# Side-chain substitutions in an antibody Fv modelled against asparaginyl-tRNA synthetase 1

The target is asparaginyl-tRNA synthetase 1 from Bilateria, possibly a single domain of it.

Target sequence (residues named without a prefix): MSSEVIRGTAEMVLELYVSDREGNDATGDGTKEKPFKTGLKALMTVGKEPFPTIYVDSQKENERWDVISKSQMKNIKKMWHREQMKNDSREKKEAEDNLRREKNLEEAKKIIIKNDPSLPEPACERI

Starting Fv (heavy chain H: and light chain L:, each numbered sequentially): VH: QVQLKESGPGLVAPSQSLSITCTVSGFSLTSYYIHWVRQPPGKGLEWLGIIWVVNLVAYDSALMSRLSISKDNSKSQVFLKMNSLQSTDTAMYYCASTDSNSYYYYFYWGQGTLVTVSA VL: DVLMTQTPLSLPVSLGDQASISCRSSQILVDSFGYIYLEWYLQKPGQSPKLLIYKVSRRASGVPDRFSGSGSGTDFTLKISGVEAEDLGVYYCFQTLFLPYTFGGGTQLEIK

Modelled complex:
């Protein structure tokens, strides 16, 4: 196996590791050995609530990891939410554009059929 | 161009183990979650478990003692393993994906692979 | 586990009718930011399921606007205006907020 899997329960009681000094958002996998660099990346890779416990660099002597503070967790959740709102707007815009293209194409087919009464029936083309 | 393809054993004896491989193309397992879903013949869909882009896995409560989901990102493969098979495990088994960073919400399904548990 | 109850089990329609399918969850499906993780799928005979609606009311790419989803709290509805032959099959609701994720039991849309 090229990656390790942490077995979960029915509730997600799992851990992710974030280190500003040792982490890497491009290559990290959220383990102690390969932490993410940012809390935002950790939440983005989970994708939605509930989020796992986030561990960060300890400020205490003799400890490597501490649980992320409540205030820092609140901040990265806000950052995550802002990313979701940006995505929501983009998805809505793309869906509207696609629907308009489909309607325009369907209207063009009606014009073609209407303008050539000699055709016995519309052609079906294989994709 | 996203594709998922399940490959499984077809026929399996009771009490034996099931292994199914989901091979994906057109996306990276570092960006997409993979779900496993099964459907007994003539019955509804049953969610089995998920593997995230990170090393997190969750399972159906009733099946978790018998299930294992893992992946190999470099081979674009996700694995489902189930122990102690019984005839009630006969089903079509699907893998399905969704984008963890979606600008477009996707939920793509493989074609499924039938597993029959019969003596 | 969140129980997802769909009604009706079978829904016979004539082509061109409006169809309405209900899904009720045993728990509220909203997260701390107001997102609701309720999806609808169509499985045509002999095919894999296909996503129609996500987050209650958002149509997936390529899904016609005759499909609409609505609801809040524990009560959700899929409506199909002007049913076409290609819409026939089994519809499933699916929640992805609470682990384990759970499907509804399905609603078969068929010609009467």
């Amino acid at each position: 196996m090229s990656s390790e899997v942490i077995r979960g329960t029915a509730e997600m009681v799992l851990e992710l590791y974030v280190s500003d000094r040792e982490g890497n958002d491009a290559t990290g996998d959220g383990t102690k050995e390969k932490p993410f660099k940012t809390g935002l990346k950790a939440l983005m890779t989970v994708g939605k609530e509930p989020f796992p416990t986030i561990y960060v660099d300890s400020q205490k002597e003799n400890e490597r990891w501490d649980v992320i503070s409540k205030s820092q967790m609140k901040n990265i959740k806000k950052m995550w939410h802002r990313e979701q709102m940006k995505n929501d707007s983009r998805e809505k815009k793309e869906a509207e554009d696609n629907l308009r293209r489909e309607k325009n194409l369907e209207e063009a087919k009606k014009i073609i059929i209407k303008n050539d009464p000699s055709l016995p029936e519309p052609a079906c083309e294989r994709i | 161009q996203v594709q998922l393809k399940e490959s499984g054993p077809g026929l399996v004896a009771p009490s034996q183990s099931l292994s199914i491989t989901c091979t994906v193309s057109g996306f990276s397992l570092t960006s997409y979650y993979i779900h496993w879903v099964r459907q007994p013949p003539g019955k509804g869909l049953e969610w089995l478990g998920i593997i995230w882009v990170v090393n997190l896995v969750a399972y159906d409560s009733a099946l978790m003692s018998r299930l294992s989901i893992s992946k190999d990102n470099s081979k674009s493969q996700v694995f489902l393993k189930m122990n102690s098979l019984q005839s009630t495990d006969t089903a079509m088994y699907y893998c399905a994906s969704t984008d963890s960073n979606s600008y477009y919400y996707y939920f793509y399904w493989g074609q499924g692979t039938l597993v029959t548990v019969s003596a | 586990d969140v129980l997802m109850t769909q009604t009706p089990l079978s829904l016979p329609v004539s082509l061109g009718d409006q169809a309405s399918i209900s899904c009720r969850s045993s728990q509220i499906l909203v997260d701390s930011f107001g997102y609701i993780y309720l999806e609808w799928y169509l499985q045509k005979p002999g095919q894999s399921p296909k996503l129609l609606i996500y987050k209650v009311s958002r149509r997936a790419s390529g899904v016609p606007d005759r499909f609409s989803g609505s609801g809040s709290g524990t009560d959700f509805t899929l409506k199909i205006s002007g049913v076409e032959a290609e819409d026939l099959g089994v519809y499933y609701c699916f929640q992805t907020l609470f682990l384990p994720y759970t499907f509804g039991g399905g609603t078969q849309l068929e010609i009467k």

Every structure and binding outcome described here comes from computation rather than experiment.

## 1. L:Leu99→Ala

L:Leu99, in CDR-L3, rests against Glu11 in a target loop. Our model suggests that shortening it to alanine does not appreciably affect recognition of the target, and the starting design remains the parent.

Alanine only grazes Thr9, Ala10 and Glu11. Elsewhere, L:Phe33 gains contact with Glu49, while L:Lys55 loses its salt bridge to Asp88. The leucine probably contributes little in this pose.

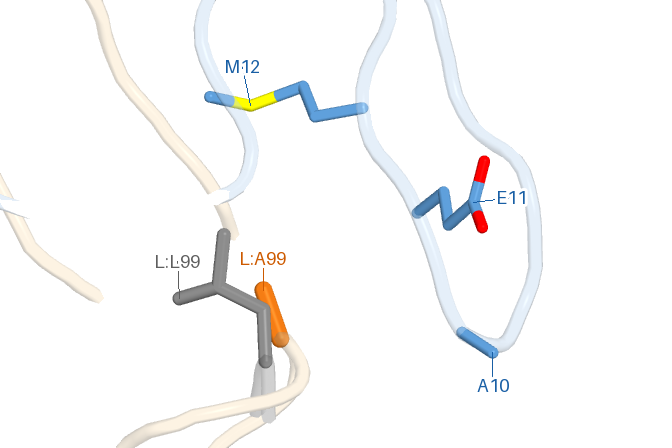
L:Leu99→Ala beside Ala10, Glu11 and Met12, with the old side chain gray, the new one orange and target residues blue. Here and below, any dashes link polar atoms that lie close in one sampled model; a bond that most other predictions lack is treated as absent in the text.

## 2. H:Val54→Pro

H:Val54, in CDR-H2, packs against Leu16 and Phe36. If it becomes proline, the Fv is predicted to bind the target better, and this variant becomes the parent.

The pose shifts, bringing H:Pro54 and H:Val53 against Asp29. H:Leu56 reaches Pro52, and H:Tyr104 forms a hydrogen bond to Glu94. Because proline restricts the backbone, the benefit may lie in how the loop is presented more than in any one contact.

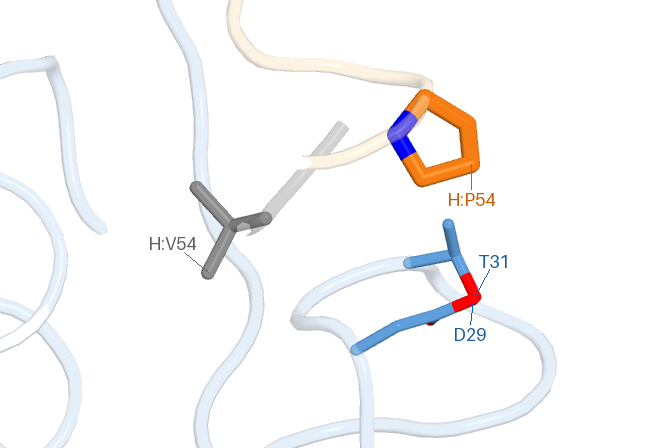
H:Val54→Pro near Asp29 and Thr31, with the old binder laid onto the new pose.

## 3. L:Phe33→Asn

L:Phe33, in CDR-L1, lies against Glu49 and the helical residues Lys77, Trp80 and His81. The computed effect of asparagine here is to weaken binding greatly, so the parent is kept.

Asparagine still touches Trp80 and hydrogen-bonds to His81, but no longer packs against Glu49 or Lys77. The pose moves, H:Trp52 loses Val46, H:Tyr103 loses Arg90, and L:Arg58 approaches the like-charged Lys92. A small amide apparently cannot replace a broad ring on this surface.

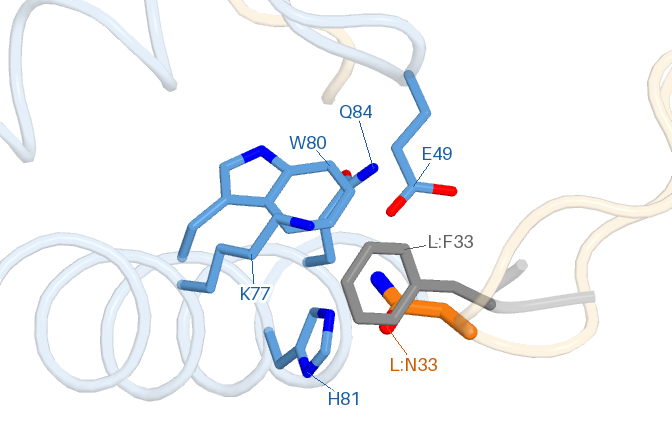
L:Phe33→Asn among Glu49, Lys77, Trp80, His81 and Gln84.

## 4. H:Ile34→Val, H:Val53→Pro, H:Asp99→Glu and L:Ile36→Ser

Of these residues, only H:Val53 in CDR-H2 makes steady contact with the target, at Asp29. The others lie in CDR-H1, CDR-H3 and CDR-L1, respectively. With all four substitutions, the modelled complex seems more tightly bound, and the set is carried forward.

H:Pro53 just brushes Thr45, and the other new residues have no lasting target contact. In a shifted pose, H:Pro54 leaves Asp29 for Leu16 and Thr45, and L:Ser32 hydrogen-bonds to Lys77, although some light-chain packing on Glu49 and Asp88 is lost. The gain is plausibly indirect, through loop shape, and cannot be assigned to one substitution.

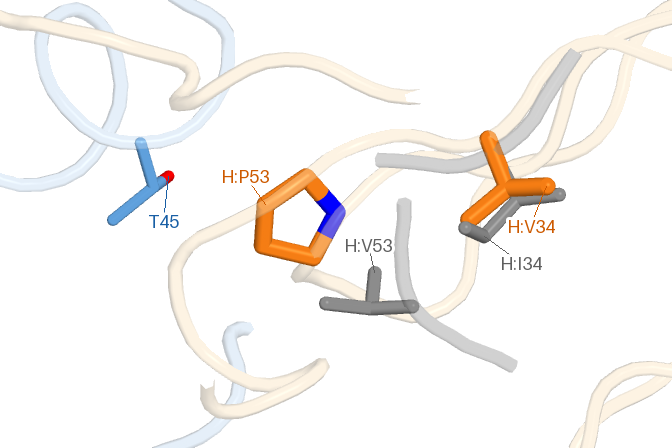
H:Val53→Pro and H:Ile34→Val shown with Thr45, the old binder laid onto the new pose.

## 5. H:Asn55→Arg

H:Asn55, in CDR-H2, sits against Thr31. The predicted grip of the arginine variant on the target loosens, and the substitution is not retained.

Arginine forms a salt bridge with Asp29, and L:Tyr35 and L:Tyr54 gain packing on Asp88 and Glu91. However, the contacts of L:Ser32 with Lys77 and L:Leu99 with Pro50 disappear. These exchanges do not clearly explain the result, though a surface salt bridge may barely repay the cost of stripping water from its charges.

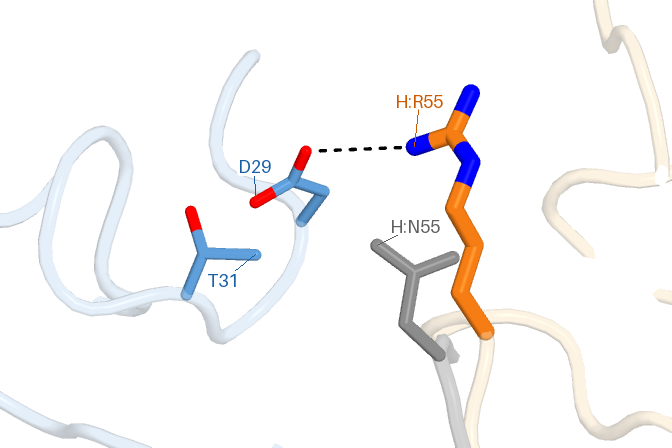
H:Asn55→Arg beside Asp29 and Thr31.

## 6. H:Tyr59→Pro, H:Tyr103→Leu, L:Tyr54→Phe and L:Tyr101→Trp

H:Tyr59 in CDR-H2 covers Met12, and H:Tyr103 in CDR-H3 lies along Asn87, Arg90 and Glu94. The framework residue L:Tyr54 hydrogen-bonds to Glu91, while L:Tyr101 in CDR-L3 skims Lys48 and Pro50. Together, the substitutions are expected to weaken binding, and the parent stands.

L:Trp101 packs on Lys48, but H:Pro59 scarcely reaches Glu11 and Met12. H:Leu103 keeps Asn87 and exchanges Arg90 and Glu94 for Glu91. L:Phe54 lacks the hydroxyl that bonded to Glu91. Any of these losses could contribute.

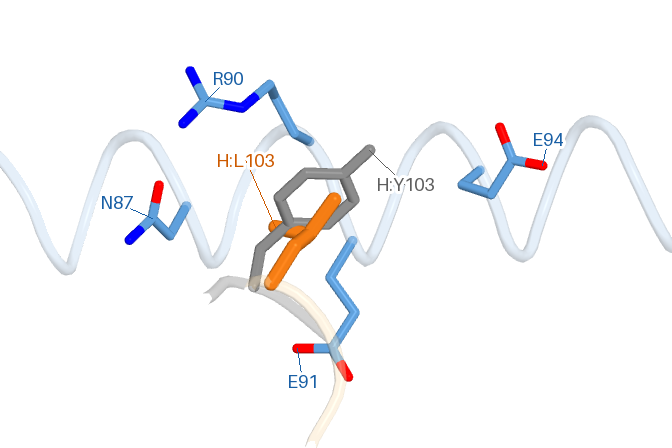
H:Tyr103→Leu against Asn87, Arg90, Glu91 and Glu94.

## 7. H:Ala58→Tyr

H:Ala58, in CDR-H2, makes only glancing contact with Met12. Our model suggests that tyrosine here hinders recognition of the target, so alanine stays.

The ring does pack on Met12, but nearby H:Leu56 loses Leu14. The light chain also gives up the L:Ser32 bond to Lys77 and the L:Leu99 contact with Pro50. The added bulk may disturb the fit of CDR-H2 against the target strand.

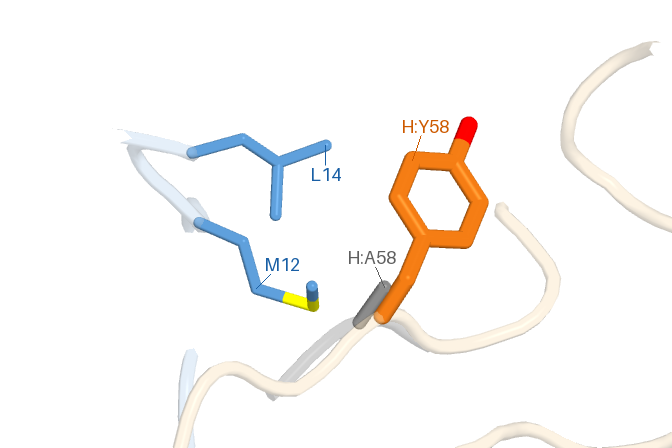
H:Ala58→Tyr beside Met12 and Leu14.

## 8. H:Tyr33→Gln

H:Tyr33, in CDR-H1, initially hydrogen-bonded to the backbone of Thr45, Val46 and Gly47, but in the current parent it only skirts Val46 and Lys48. If glutamine replaces it, the Fv is predicted to bind better, and the variant becomes the parent.

Glutamine itself hardly touches Val46. H:Ser100 now packs on Thr45 and L:Tyr54 on Glu91, while L:Ser32 loses its bond to Lys77. Removing an underused ring may let other residues settle closer to the target.

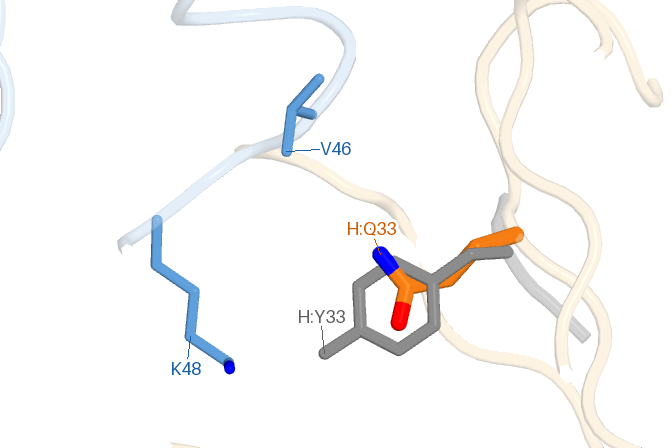
H:Tyr33→Gln near Val46 and Lys48.

## 9. L:Leu97→Ala

L:Leu97, in CDR-L3, leans on Glu49. What alanine does to predicted binding is leave it about as is, and the parent is unchanged.

Alanine makes only faint contact with Lys48, Glu49 and Pro50. A leucine beside a charged loop residue probably buries little useful hydrophobic surface.

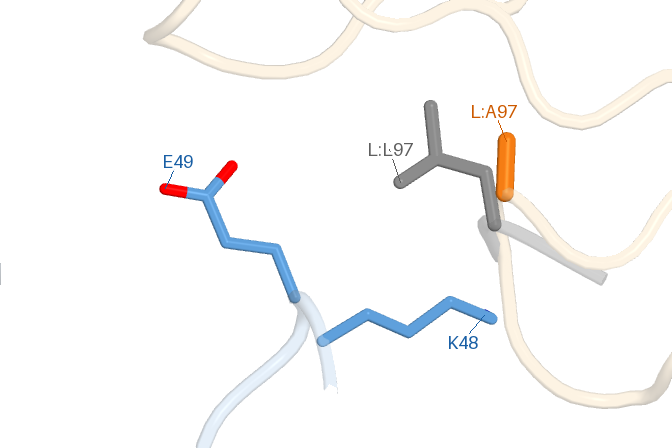
L:Leu97→Ala beside Lys48 and Glu49.

## 10. L:Phe33→Tyr

In the current parent, L:Phe33 packs against Lys77, Trp80 and His81. With tyrosine in its place, the modelled complex seems about as tightly bound, and phenylalanine is kept.

Tyrosine preserves this packing and adds a hydrogen bond to the backbone of Lys78. The shared ring appears to do the work, with the new bond perhaps only replacing one to water.

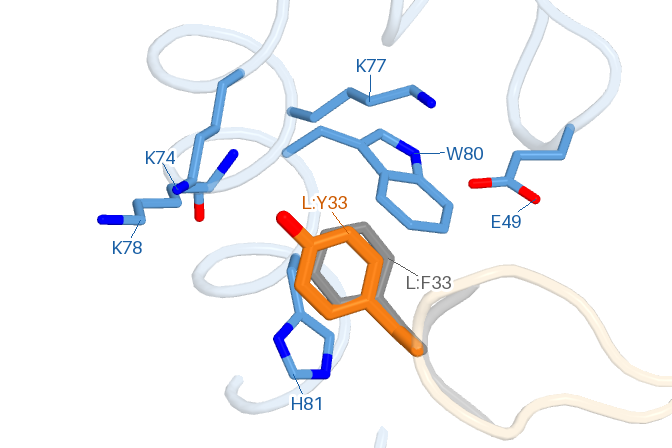
L:Phe33→Tyr among Glu49, Lys74, Lys77, Lys78, Trp80 and His81.

## 11. H:Ser102→Pro

H:Ser102, in CDR-H3, lies at the edge of contact with Asn87. The computed grip of the proline variant neither tightens nor loosens appreciably, so the parent is retained.

Proline is similarly peripheral. Asn87 loses its hydrogen bond with H:Asn101 and its packing with H:Tyr103, while H:Tyr104 gains a bond to Glu94. These changes along the helix may roughly cancel.

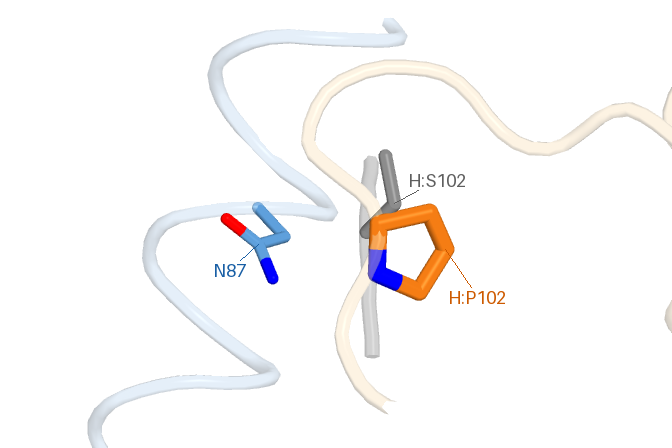
H:Ser102→Pro beside Asn87.

## 12. H:Val57→Phe, H:Ser100→Pro, L:Phe33→Ile and L:Tyr101→Val

H:Val57 in CDR-H2 brushes Met12 and Leu14, and H:Ser100 in CDR-H3 packs on Thr45 and bonds to its backbone. L:Phe33 covers Lys77, Trp80 and His81, while L:Tyr101 grazes Lys48. This combination is expected to weaken binding severely and is set aside.

H:Phe57 packs along Glu11, Met12 and Val13, with a backbone hydrogen bond to Val13. However, H:Pro100 cannot donate a hydrogen bond, L:Ile33 trades Lys77 for Gln84, and L:Val101 has no steady contact. As the pose shifts, H:Asn101, H:Pro54 and H:Trp52 lose Met44, Thr45 and Val46, respectively. Loosening at this helix and removal of the L:Phe33 ring are plausible causes that this variant cannot separate.

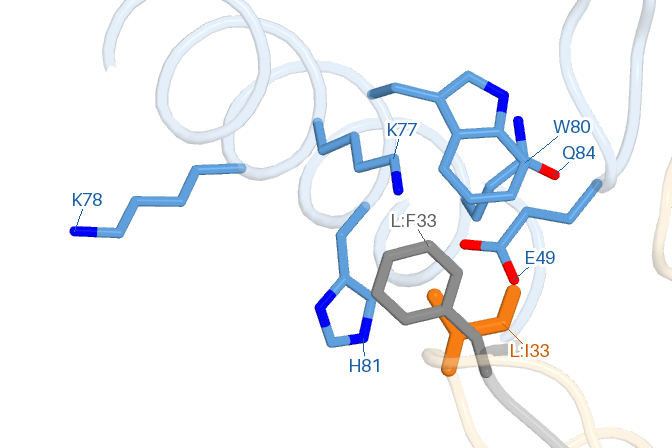
L:Phe33→Ile among Glu49, Lys77, Lys78, Trp80, His81 and Gln84.

## 13. L:Tyr54→Thr

L:Tyr54 both packs against Glu91 and hydrogen-bonds to it. Our model suggests that threonine hinders recognition of the target, and tyrosine is retained.

Threonine makes no steady target contact. H:Tyr104 picks up Glu91, but H:Ser100 loses packing on Thr45, H:Asn101 its bond to Asn87, and L:Tyr35 its contact with Gln84. A hydroxyl probably needs the length of tyrosine to reach the carboxylate from here.

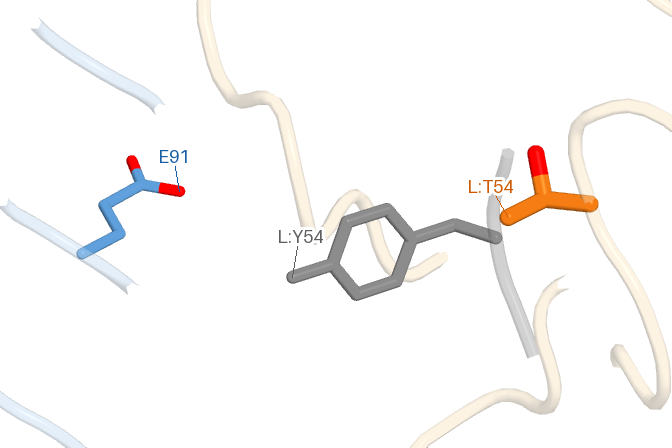
L:Tyr54→Thr shown with Glu91.

## 14. H:Ala58→Trp, L:Tyr54→Asp, L:Thr96→Ser and L:Leu97→Pro

H:Ala58 grazes Met12, and L:Tyr54 engages Glu91. In CDR-L3, L:Thr96 bonds to Lys48 through both backbone and side chain, and L:Leu97 rests on Glu49. If all four are replaced, the Fv is predicted to bind far worse, so none of the substitutions is adopted.

H:Trp58 packs on Met12, L:Asp54 loses Glu91, and L:Pro97 only skims Glu49 and Pro50. L:Ser96 packs on Lys48 and keeps the side-chain bond, but not the backbone one. The pose changes, H:Pro54 leaves Phe36, and Gln84 loses both H:Asn101 and L:Tyr35. Variants 7 and 13 make the bulk at H:58 and the loss of L:Tyr54 likely contributors, though neither is isolated here.

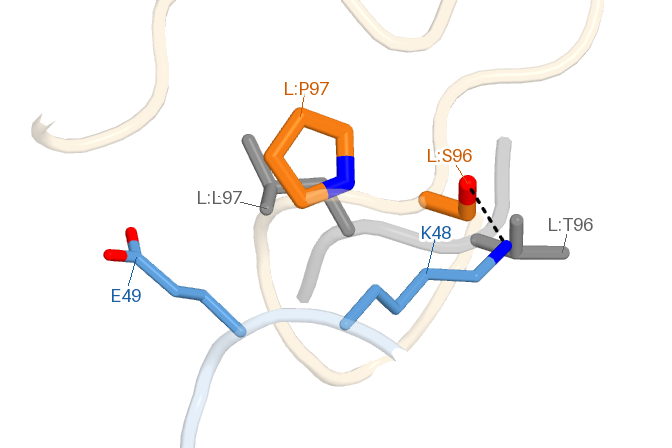
L:Thr96→Ser and L:Leu97→Pro beside Lys48 and Glu49.

## 15. L:Phe33→Glu

The ring of L:Phe33 again starts against Lys77, Trp80 and His81. The predicted effect of glutamate is to weaken binding sharply, and the parent is kept.

Glutamate touches only Lys77, without forming a salt bridge. The pose shifts, and L:Asp31 loses Glu49, L:Tyr35 loses His81, and H:Asn101 loses its bond to Asn87. As with asparagine, the likely cause is the loss of aromatic packing on Trp80 and His81.

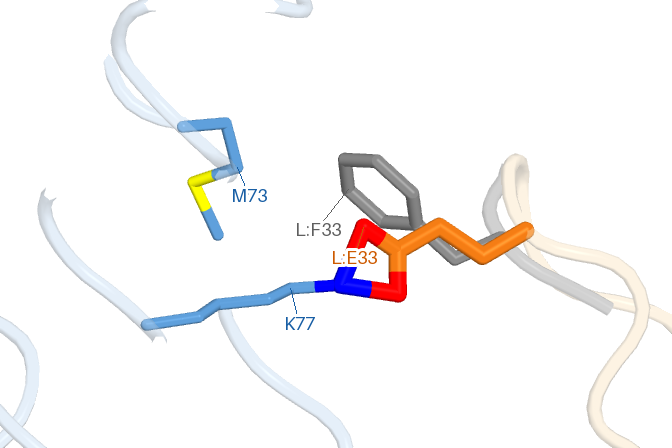
L:Phe33→Glu near Met73 and Lys77, with the old binder laid onto the new pose.

## The resulting design

Variant 8 is the best design overall, with a confidently modelled interface and far better predicted binding than the starting Fv. It carries H:Tyr33→Gln, H:Ile34→Val, H:Val53→Pro, H:Val54→Pro, H:Asp99→Glu and L:Ile36→Ser.

Final sequence: VH: QVQLKESGPGLVAPSQSLSITCTVSGFSLTSYQVHWVRQPPGKGLEWLGIIWPPNLVAYDSALMSRLSISKDNSKSQVFLKMNSLQSTDTAMYYCASTESNSYYYYFYWGQGTLVTVSA VL: DVLMTQTPLSLPVSLGDQASISCRSSQILVDSFGYSYLEWYLQKPGQSPKLLIYKVSRRASGVPDRFSGSGSGTDFTLKISGVEAEDLGVYYCFQTLFLPYTFGGGTQLEIK

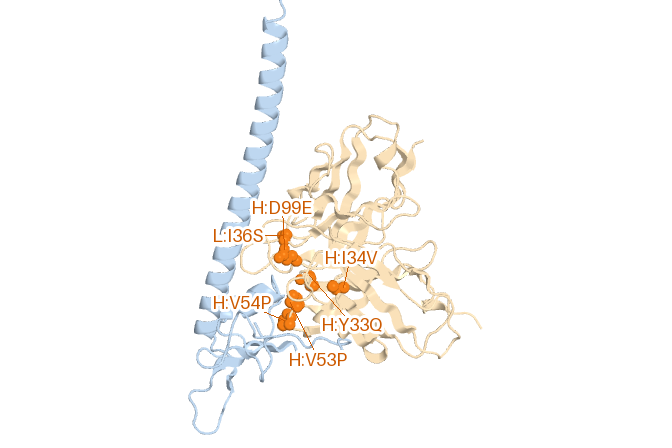
The final complex, with the target pale blue, the binder pale orange and side chains that differ from the start as orange spheres.

## What the predictions favor

Along the target helix from Lys77 to Glu91, the predictions favor an aromatic ring at L:33, either phenylalanine or tyrosine, against Lys77, Trp80 and His81. They also favor tyrosine at L:54, which reaches Glu91. L:Tyr35, L:Arg58, H:Asn101 and H:Tyr103 add packing, hydrogen bonds and salt bridges here, while L:Ser32 and L:Thr96 bond to the loop residues Glu49 and Lys48. None of these supporting residues is tested alone.

The hydrophobic surface around Leu14, Leu16, Phe36, Thr45 and Val46 is modelled against H:Trp52, H:Pro54 and H:Leu56, with H:Ser100 bonding to the Thr45 backbone. Proline is favored over valine at H:54, glutamine over tyrosine at H:33 in this pose, and a small residue at H:58. L:97 and L:99 tolerate alanine, and H:102 tolerates proline.

The predictions argue against non-aromatic polar or acidic residues at L:33, a short side chain at L:54, a large ring at H:58 and arginine at H:55. On this target, they favor keeping the aromatic contacts and the fit of the loops over adding an isolated hydrogen bond or salt bridge.